Side-chain swaps in a minibinder against RaiA

The target was the ribosome-associated translation inhibitor RaiA from a Bacteroidota bacterium.

Target sequence: MNIKIQAVHFTPSEALSDRITRKLNKHFGHYPYIKDALVFLKVQENEPELKQIMEIRLRVPRAEFFAKTKDVNFYVALDENINKLRRQLEKYKQKVYANP

Starting binder sequence: MSEAEKKRKEASEAFFQEMIDLSLKVSPDTTDKDIEKLLKQLEKIFKKYIDLLDKKRVKRLYRWLKRVIKNGPKELREREAAENQ

A model of the two together, with the target as the first chain:
Amino acid sequence: MNIKIQAVHFTPSEALSDRITRKLNKHFGHYPYIKDALVFLKVQENEPELKQIMEIRLRVPRAEFFAKTKDVNFYVALDENINKLRRQLEKYKQKVYANP
Amino acid sequence: MSEAEKKRKEASEAFFQEMIDLSLKVSPDTTDKDIEKLLKQLEKIFKKYIDLLDKKRVKRLYRWLKRVIKNGPKELREREAAENQ
């Protein structure tokens, strides 16, 4: 699966980038119809906490899955986003099998 | 904008950037020695900005990031271990 990671105003560490890539491939890499993943990383600057925002888009035939999580840590936000994307994937699979 | 407003804005931007840079160093690989270094850096940031900016806001972010540094690495390692069952 092709994965692109973009961070706003910072460079993500190798550890974070590797973890994002590894977990996305683990959960979604075995589906040949998932074309690519686009990951955006932002840190919230004007709030009382420096919330870490992760957005993930998964592109599939005739659809796009989108997940956005704001958490104190990107590693936790990644896990939450994966849960959101898995729910969307299950819905997509049901539609594909129901409407051949 | 006044010179005082400019200096306060510049200090605020620098404060947030230093706090962001520090928070991004928290990972599953962060060791106990790394935690000690990060906490020392956090104390320096706190002392540098506490009298330049809104004290309530600086104290709130300080307490938040202190907790993230102290507890974050263990929590992340526990999540990773649970996944590798």

All structures and binding outcomes described here were computational predictions, and none was measured.

Round 1 applied R60E, L61Y and E83Y to the binder's third helix, and the result scored below the starting design. Neither version could be placed on the target with confidence, so no contacts explained the difference. The starting design remained the baseline, the best design so far and the parent of the next variant.

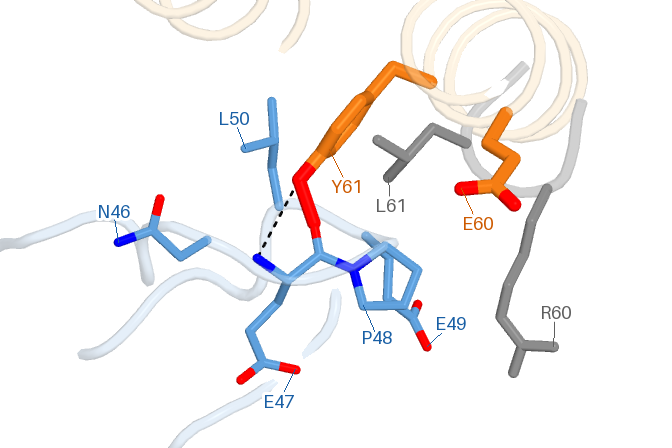
Binder swaps L61Y and R60E are shown near target residues N46 to L50, with old side chains in gray, new ones in orange and target residues in blue. The close-ups each come from a single predicted structure, whose polar contacts are dashed; the text follows the consensus of the predictions, so the two can differ.

In round 2, the single swap R57Y in the same helix was predicted to impair binding. It traded a positive charge for an aromatic ring, but the binder's position was still too uncertain to suggest a cause. The swap was dropped.

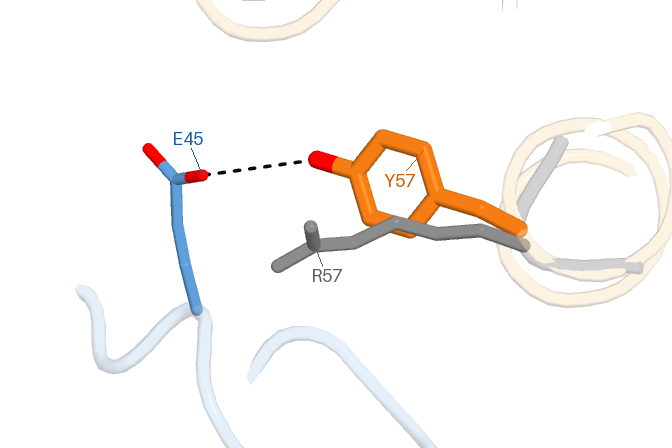
R57Y is shown beside target E45, with the old binder laid onto the new pose.

Round 3 tried G72M, also in the third helix, and predicted affinity was far higher. The binder now had a well-defined pose, with M72 resting against target V72 and N73. Glycine has no side chain to offer that loop, so methionine probably supplied a missing hydrophobic anchor, and it may have steadied the helix too. This design became the baseline.

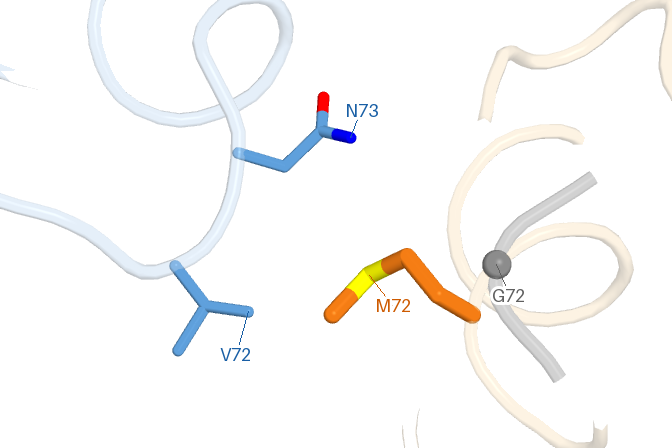
G72M is shown with target V72 and N73.

Round 4 combined S23A in the first helix with W64S and E75K in the third, and it outperformed the baseline in silico. Binder W64 had covered target P48, E49, L50 and V72, whereas S64 met only E49. Binder position 23 went from grazing target L50 and Q52 to grazing Q52 alone, and position 75 had no lasting contact in either form.

The surrounding interface shifted as well. Binder L61 reached target E45, and M72 moved from target V72 to V76, while binder L76 and R79 let go of target N73 and V76, respectively. Removing the bulky tryptophan may have let the helix settle differently, but no swap could be credited individually. All three were carried forward.

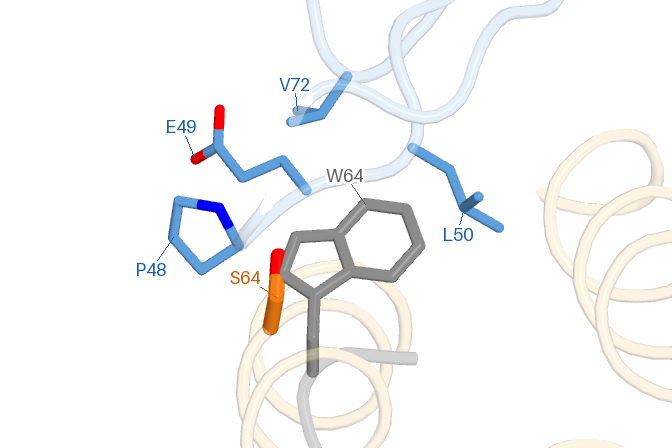
W64S is shown with target P48, E49, L50 and V72.

Round 5 made V26G in the loop after the binder's first helix and scored far below the baseline. V26 had formed a backbone hydrogen bond to target N73, and the variant had no reliable placement. Glycine retains the backbone atoms for such a bond, so the likely problem was a loop too flexible to hold them in position. Valine stayed.

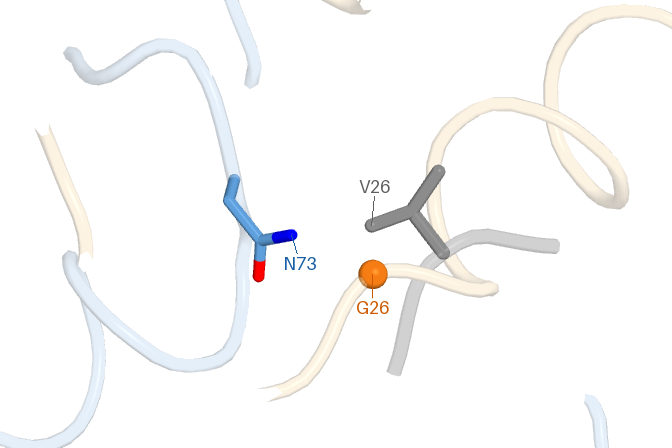
V26G is shown with target N73.

Round 6 brought together P28I, R60H and L61Y, which were expected to hurt binding badly. In the binder's loop, P28 had lain against target Y75, while I28 only brushed Y75 and R19. In the third helix, R60 had contacted target E47 and P48 and formed a salt bridge with E47, whereas H60 hardly reached target E49. Y61 hydrogen-bonded to the backbone of target P48 and packed against P48 and E49, but gave up leucine's contacts with E45 and L50.

Binder F16 also lost target Q44, and binder R57 lost its salt bridge to target E45. A poorer match to this acidic stretch was plausible, though the swaps could not be separated. None was kept.

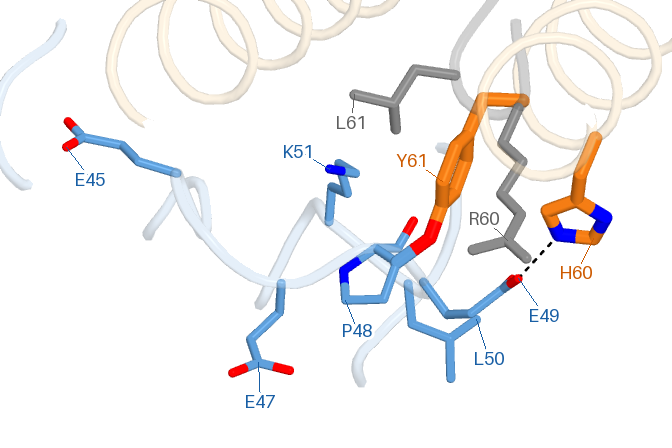
L61Y and R60H are shown with target E45 and E47 to K51.

With L24F in round 7, predicted affinity was much lower. L24, in the binder's first helix, had fitted against target F10 and F74, and the variant no longer docked convincingly. Phenylalanine preserved the hydrophobic character, so its larger, rigid ring was probably a poor fit beside these aromatics. Leucine was retained.

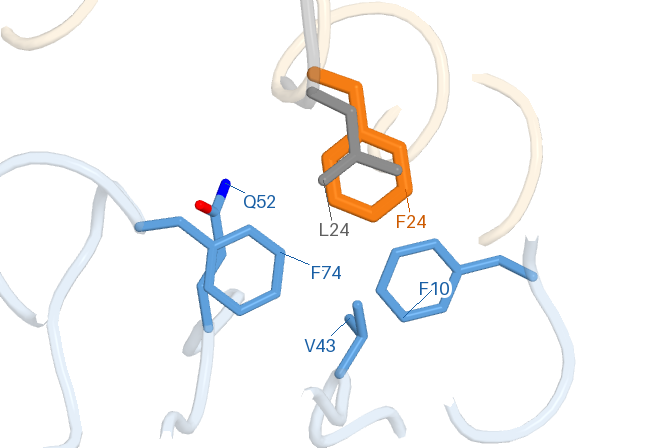
L24F is shown with target F10, V43, Q52 and F74.

Round 8 introduced I20A, one turn earlier in that helix, and it was predicted to improve binding. Alanine contacted target V43 just as isoleucine had, and binder L24 now reached V43 as well. The smaller side chain may have let the helix sit more comfortably against the target strand. I20A joined the baseline.

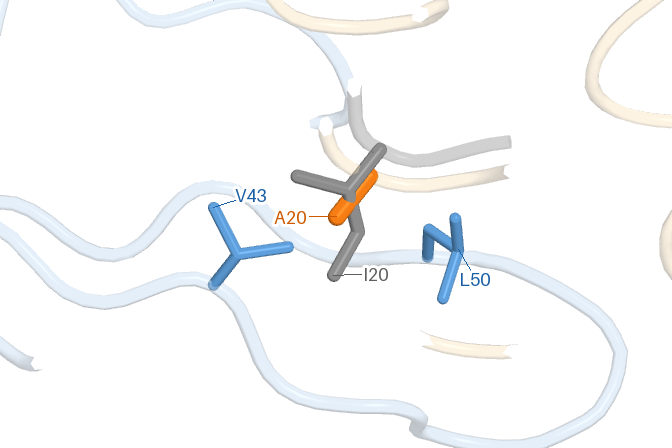
I20A is shown with target V43 and L50.

In round 9, L76Y in the third helix underperformed in silico. Leucine had leaned on target Y75. Tyrosine kept that contact, extended to target V76 and D79, and hydrogen-bonded to target R19, K23 and D79. However, salt bridges disappeared between binder R79 and target D79, and between binder E83 and target K23 and K26. The new hydrogen bonds apparently did not repay the displaced charge pairs, and the swap was set aside.

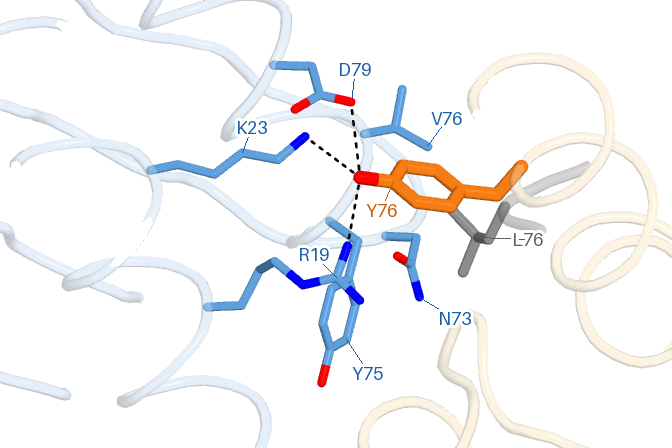
L76Y is shown with target R19, K23, Y75, V76 and D79.

Round 10 tested M72H, which scored far below the baseline. Binder M72 had spanned target N73 and V76, while histidine touched only target V72. A shorter, more polar ring seemed unable to follow the surface as methionine's flexible chain did. The baseline was unchanged.

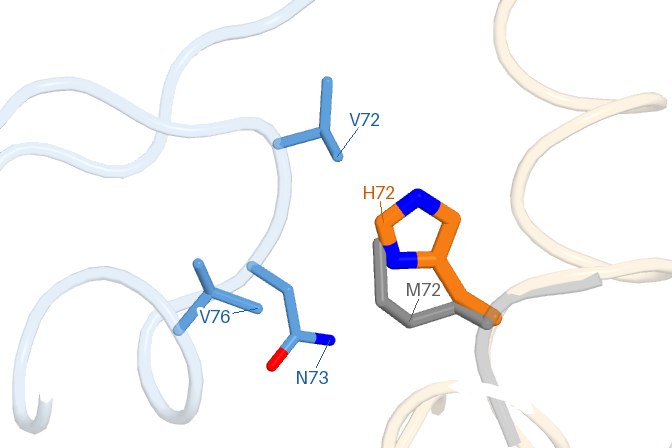
M72H is shown with target V72, N73 and V76.

Round 11 put M72A at the same site and was predicted to impair binding severely. The contacts with target N73 and V76 vanished, and alanine found no stable partner. Because alanine favors helices, this suggested that methionine's advantage over glycine depended on its reach and packing, beyond any helix stabilization. Methionine stayed.

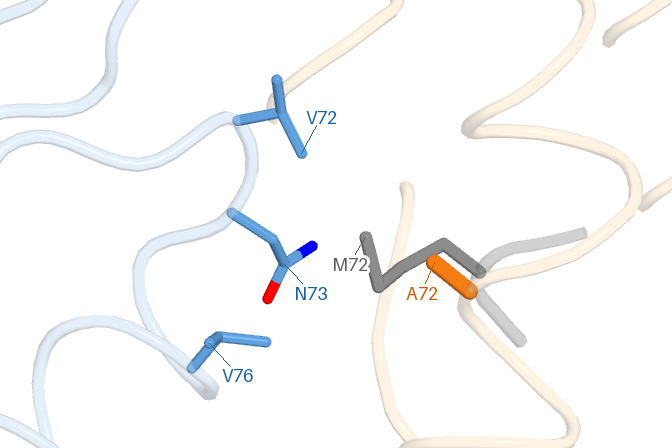
M72A is shown with target V72, N73 and V76.

For round 12, the swap was F16H in the first helix, and predicted affinity was lower. F16 had lain across target V43, Q44, E45 and L50, whereas histidine only skimmed Q44, E45, E47, E49 and L50. Binder A20 lost target V43, binder R60 lost target P48, and the salt bridge from binder R57 moved from target E45 to E47. The smaller, polar ring probably seated this region less well, and it was not adopted.

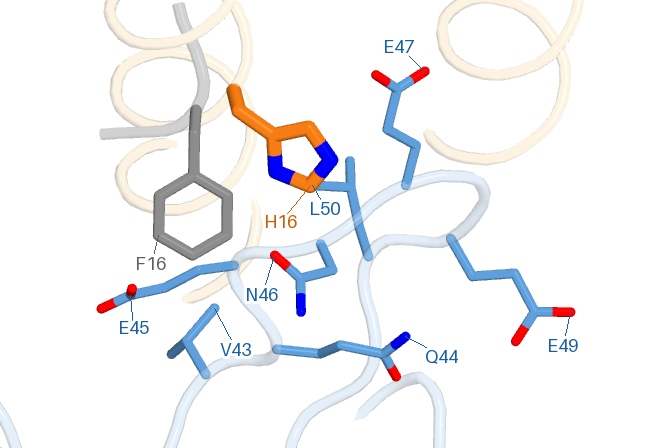
F16H is shown with target V43 to E47, E49 and L50.

Round 13 combined F16Y, L61V and S64K, and it underperformed by a wide margin in silico. Y16 left phenylalanine's strand contacts for target P48. V61 touched target P48 and L50, where leucine had touched E45, E49 and L50. K64 replaced serine's simple contact with target E49 by a salt bridge and a hydrogen bond to its backbone, but came close to the like charge of target K51.

Binder E80 gained a salt bridge to target K23, while the A20 contact with target V43 and the R57 bridge to target E45 were lost. Disturbed strand packing may have outweighed the polar gains, although no single swap could be blamed. The set was discarded.

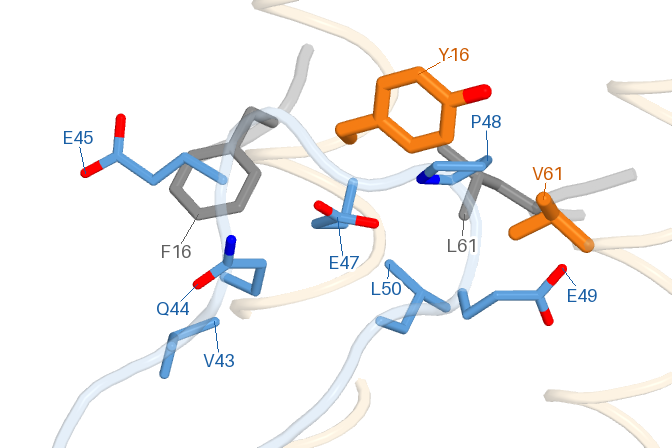
F16Y and L61V are shown with target V43 to E45 and E47 to L50.

Round 14 made A20T, and predicted affinity was essentially unchanged. Threonine still met target V43, though binder L24 no longer did. The site thus seemed to tolerate a small polar side chain, and the L24 contact with V43 was unlikely to be the whole explanation for round 8. The baseline kept alanine.

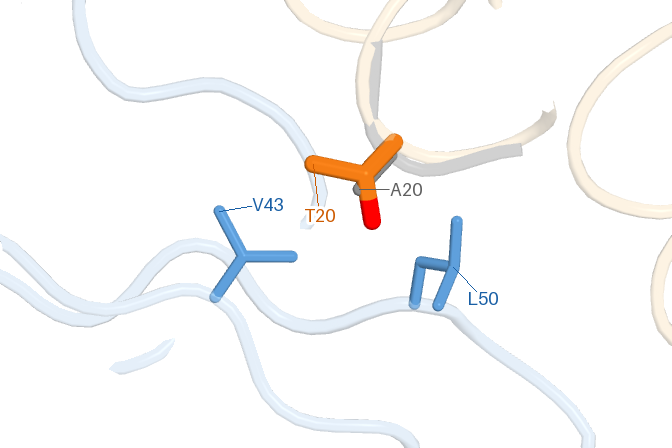
A20T is shown with target V43 and L50.

In round 15, F16L was expected to hurt binding. Of phenylalanine's target partners, V43, Q44, E45 and L50, leucine retained only E45. Binder L61 also came away from target E45 and L50, and binder R57 lost its bridge to E45. Taken with the histidine result, this implied that the site needed a side chain both broad and nonpolar. F16 was retained.

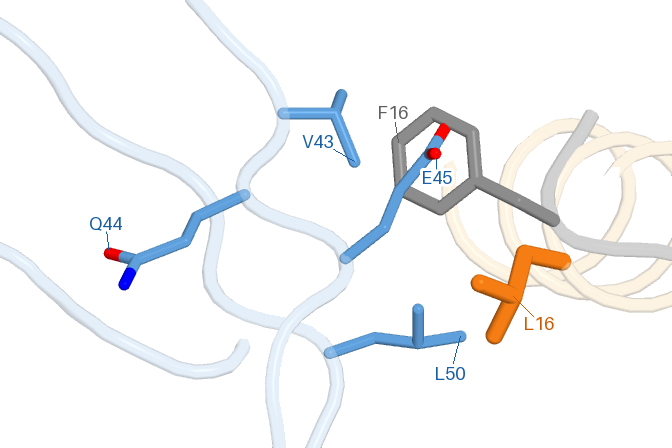
F16L is shown with target V43, Q44, E45 and L50.

Round 16 applied R60E, M72K and L76F along the third helix and scored far below the baseline. No trustworthy pose remained. Previously, R60 had engaged target E47 and P48, M72 had engaged target N73 and V76, and L76 had engaged target Y75. Glutamate facing E47 and a charge at the methionine site were both plausible liabilities, but their effects were not isolated. All three swaps were dropped.

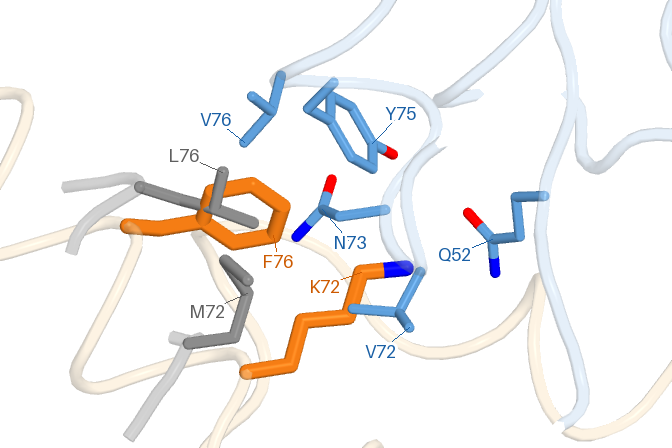
L76F and M72K are shown with target Q52, V72, N73, Y75 and V76.

Round 17 tried L24E, which was predicted to impair binding. Leucine had contacted target F10, V43 and F74. Glutamate kept F74 but otherwise lay against target S13 and L16, hydrogen-bonding to the side chain and backbone of S13. Binder P28 gained packing and D29 a salt bridge with target R19, while binder E83 lost its bridge to target K26. These additions apparently fell short of replacing the hydrophobic fit, though glutamate's flexibility may explain why it cost less than phenylalanine. Leucine stayed.

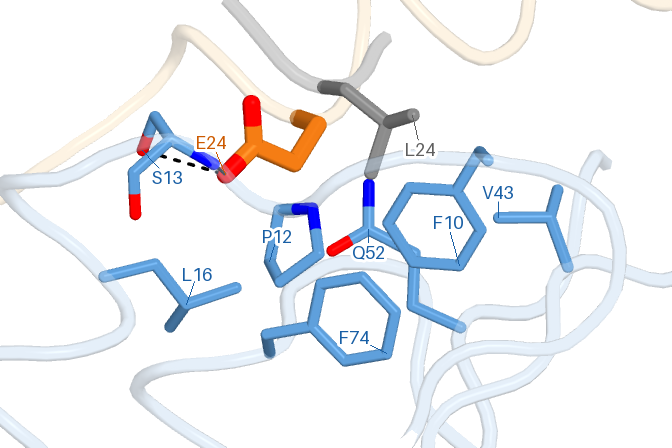
L24E is shown with target F10, S13, L16, V43 and F74.

Round 18 grouped F16L, A20V and R57K, and predicted affinity was lower. Binder position 16 again kept only target E45. V20 added target L50 to the existing V43 contact, and K57 rested against target E47 in place of arginine's salt bridge to E45. Binder E83 gained a hydrogen bond to target H27, but binder L24, L61 and S64 lost target V43, E45 and E49, respectively. F16L had underperformed alone and might have accounted for the drop, leaving the other two swaps unresolved. None was carried forward.

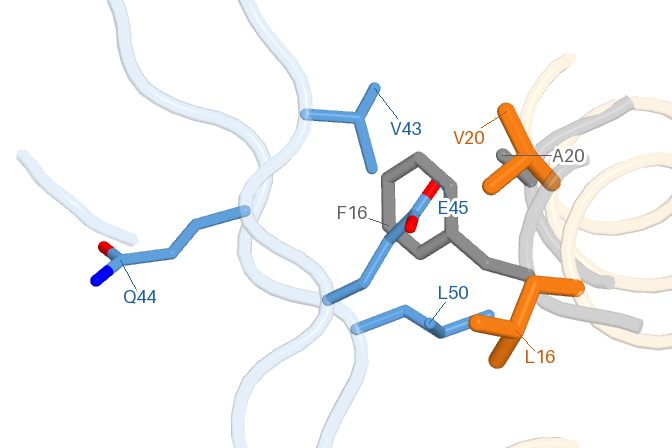
F16L and A20V are shown with target V43, Q44, E45 and L50.

The best design overall was the one from round 8, carrying I20A, S23A, W64S, G72M and E75K. It scored far above the starting design and had a confidently predicted interface.

Final binder sequence: MSEAEKKRKEASEAFFQEMADLALKVSPDTTDKDIEKLLKQLEKIFKKYIDLLDKKRVKRLYRSLKRVIKNMPKKLREREAAENQ

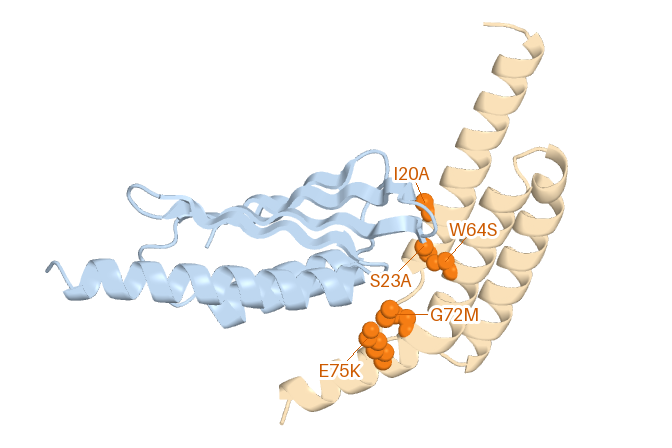
The whole final complex is shown with the target in pale blue, the binder in pale orange and the side chains that differ from the start as orange spheres.

Overall, the predictions favored nonpolar side chains of particular shapes. These were a long, flexible methionine at binder position 72 against target N73 and V76, phenylalanine at 16 across target V43 to E45 and L50, and leucine at 24 against target F10, V43 and F74. Position 20 did best with a small residue, alanine or threonine. The favored binder loop kept V26, with its backbone bond to target N73, and placed S27 and P28 against target Y75. In the third helix, L61 met target E45, E49 and L50, V68 met target V72, and L76 met target Y75. Serine at 64, beside target E49, was supported only as part of a combined change.

Around that packing, the favored design matched the target's charges. Binder R57 and R60 paired with target E45 and E47, binder R79 with target D79, binder E80 with target R19, and binder E83 with target K23 and K26, despite lying near target D79. The evidence for these pairs was less direct, since none of those binder residues was swapped alone from a well-defined pose. The predictions argued against glycine at 26, glycine, alanine or histidine at 72, histidine or leucine at 16, phenylalanine or glutamate at 24, and tyrosine at 76. More broadly, they disfavored new hydrogen bonds that came at the expense of existing packing or salt bridges.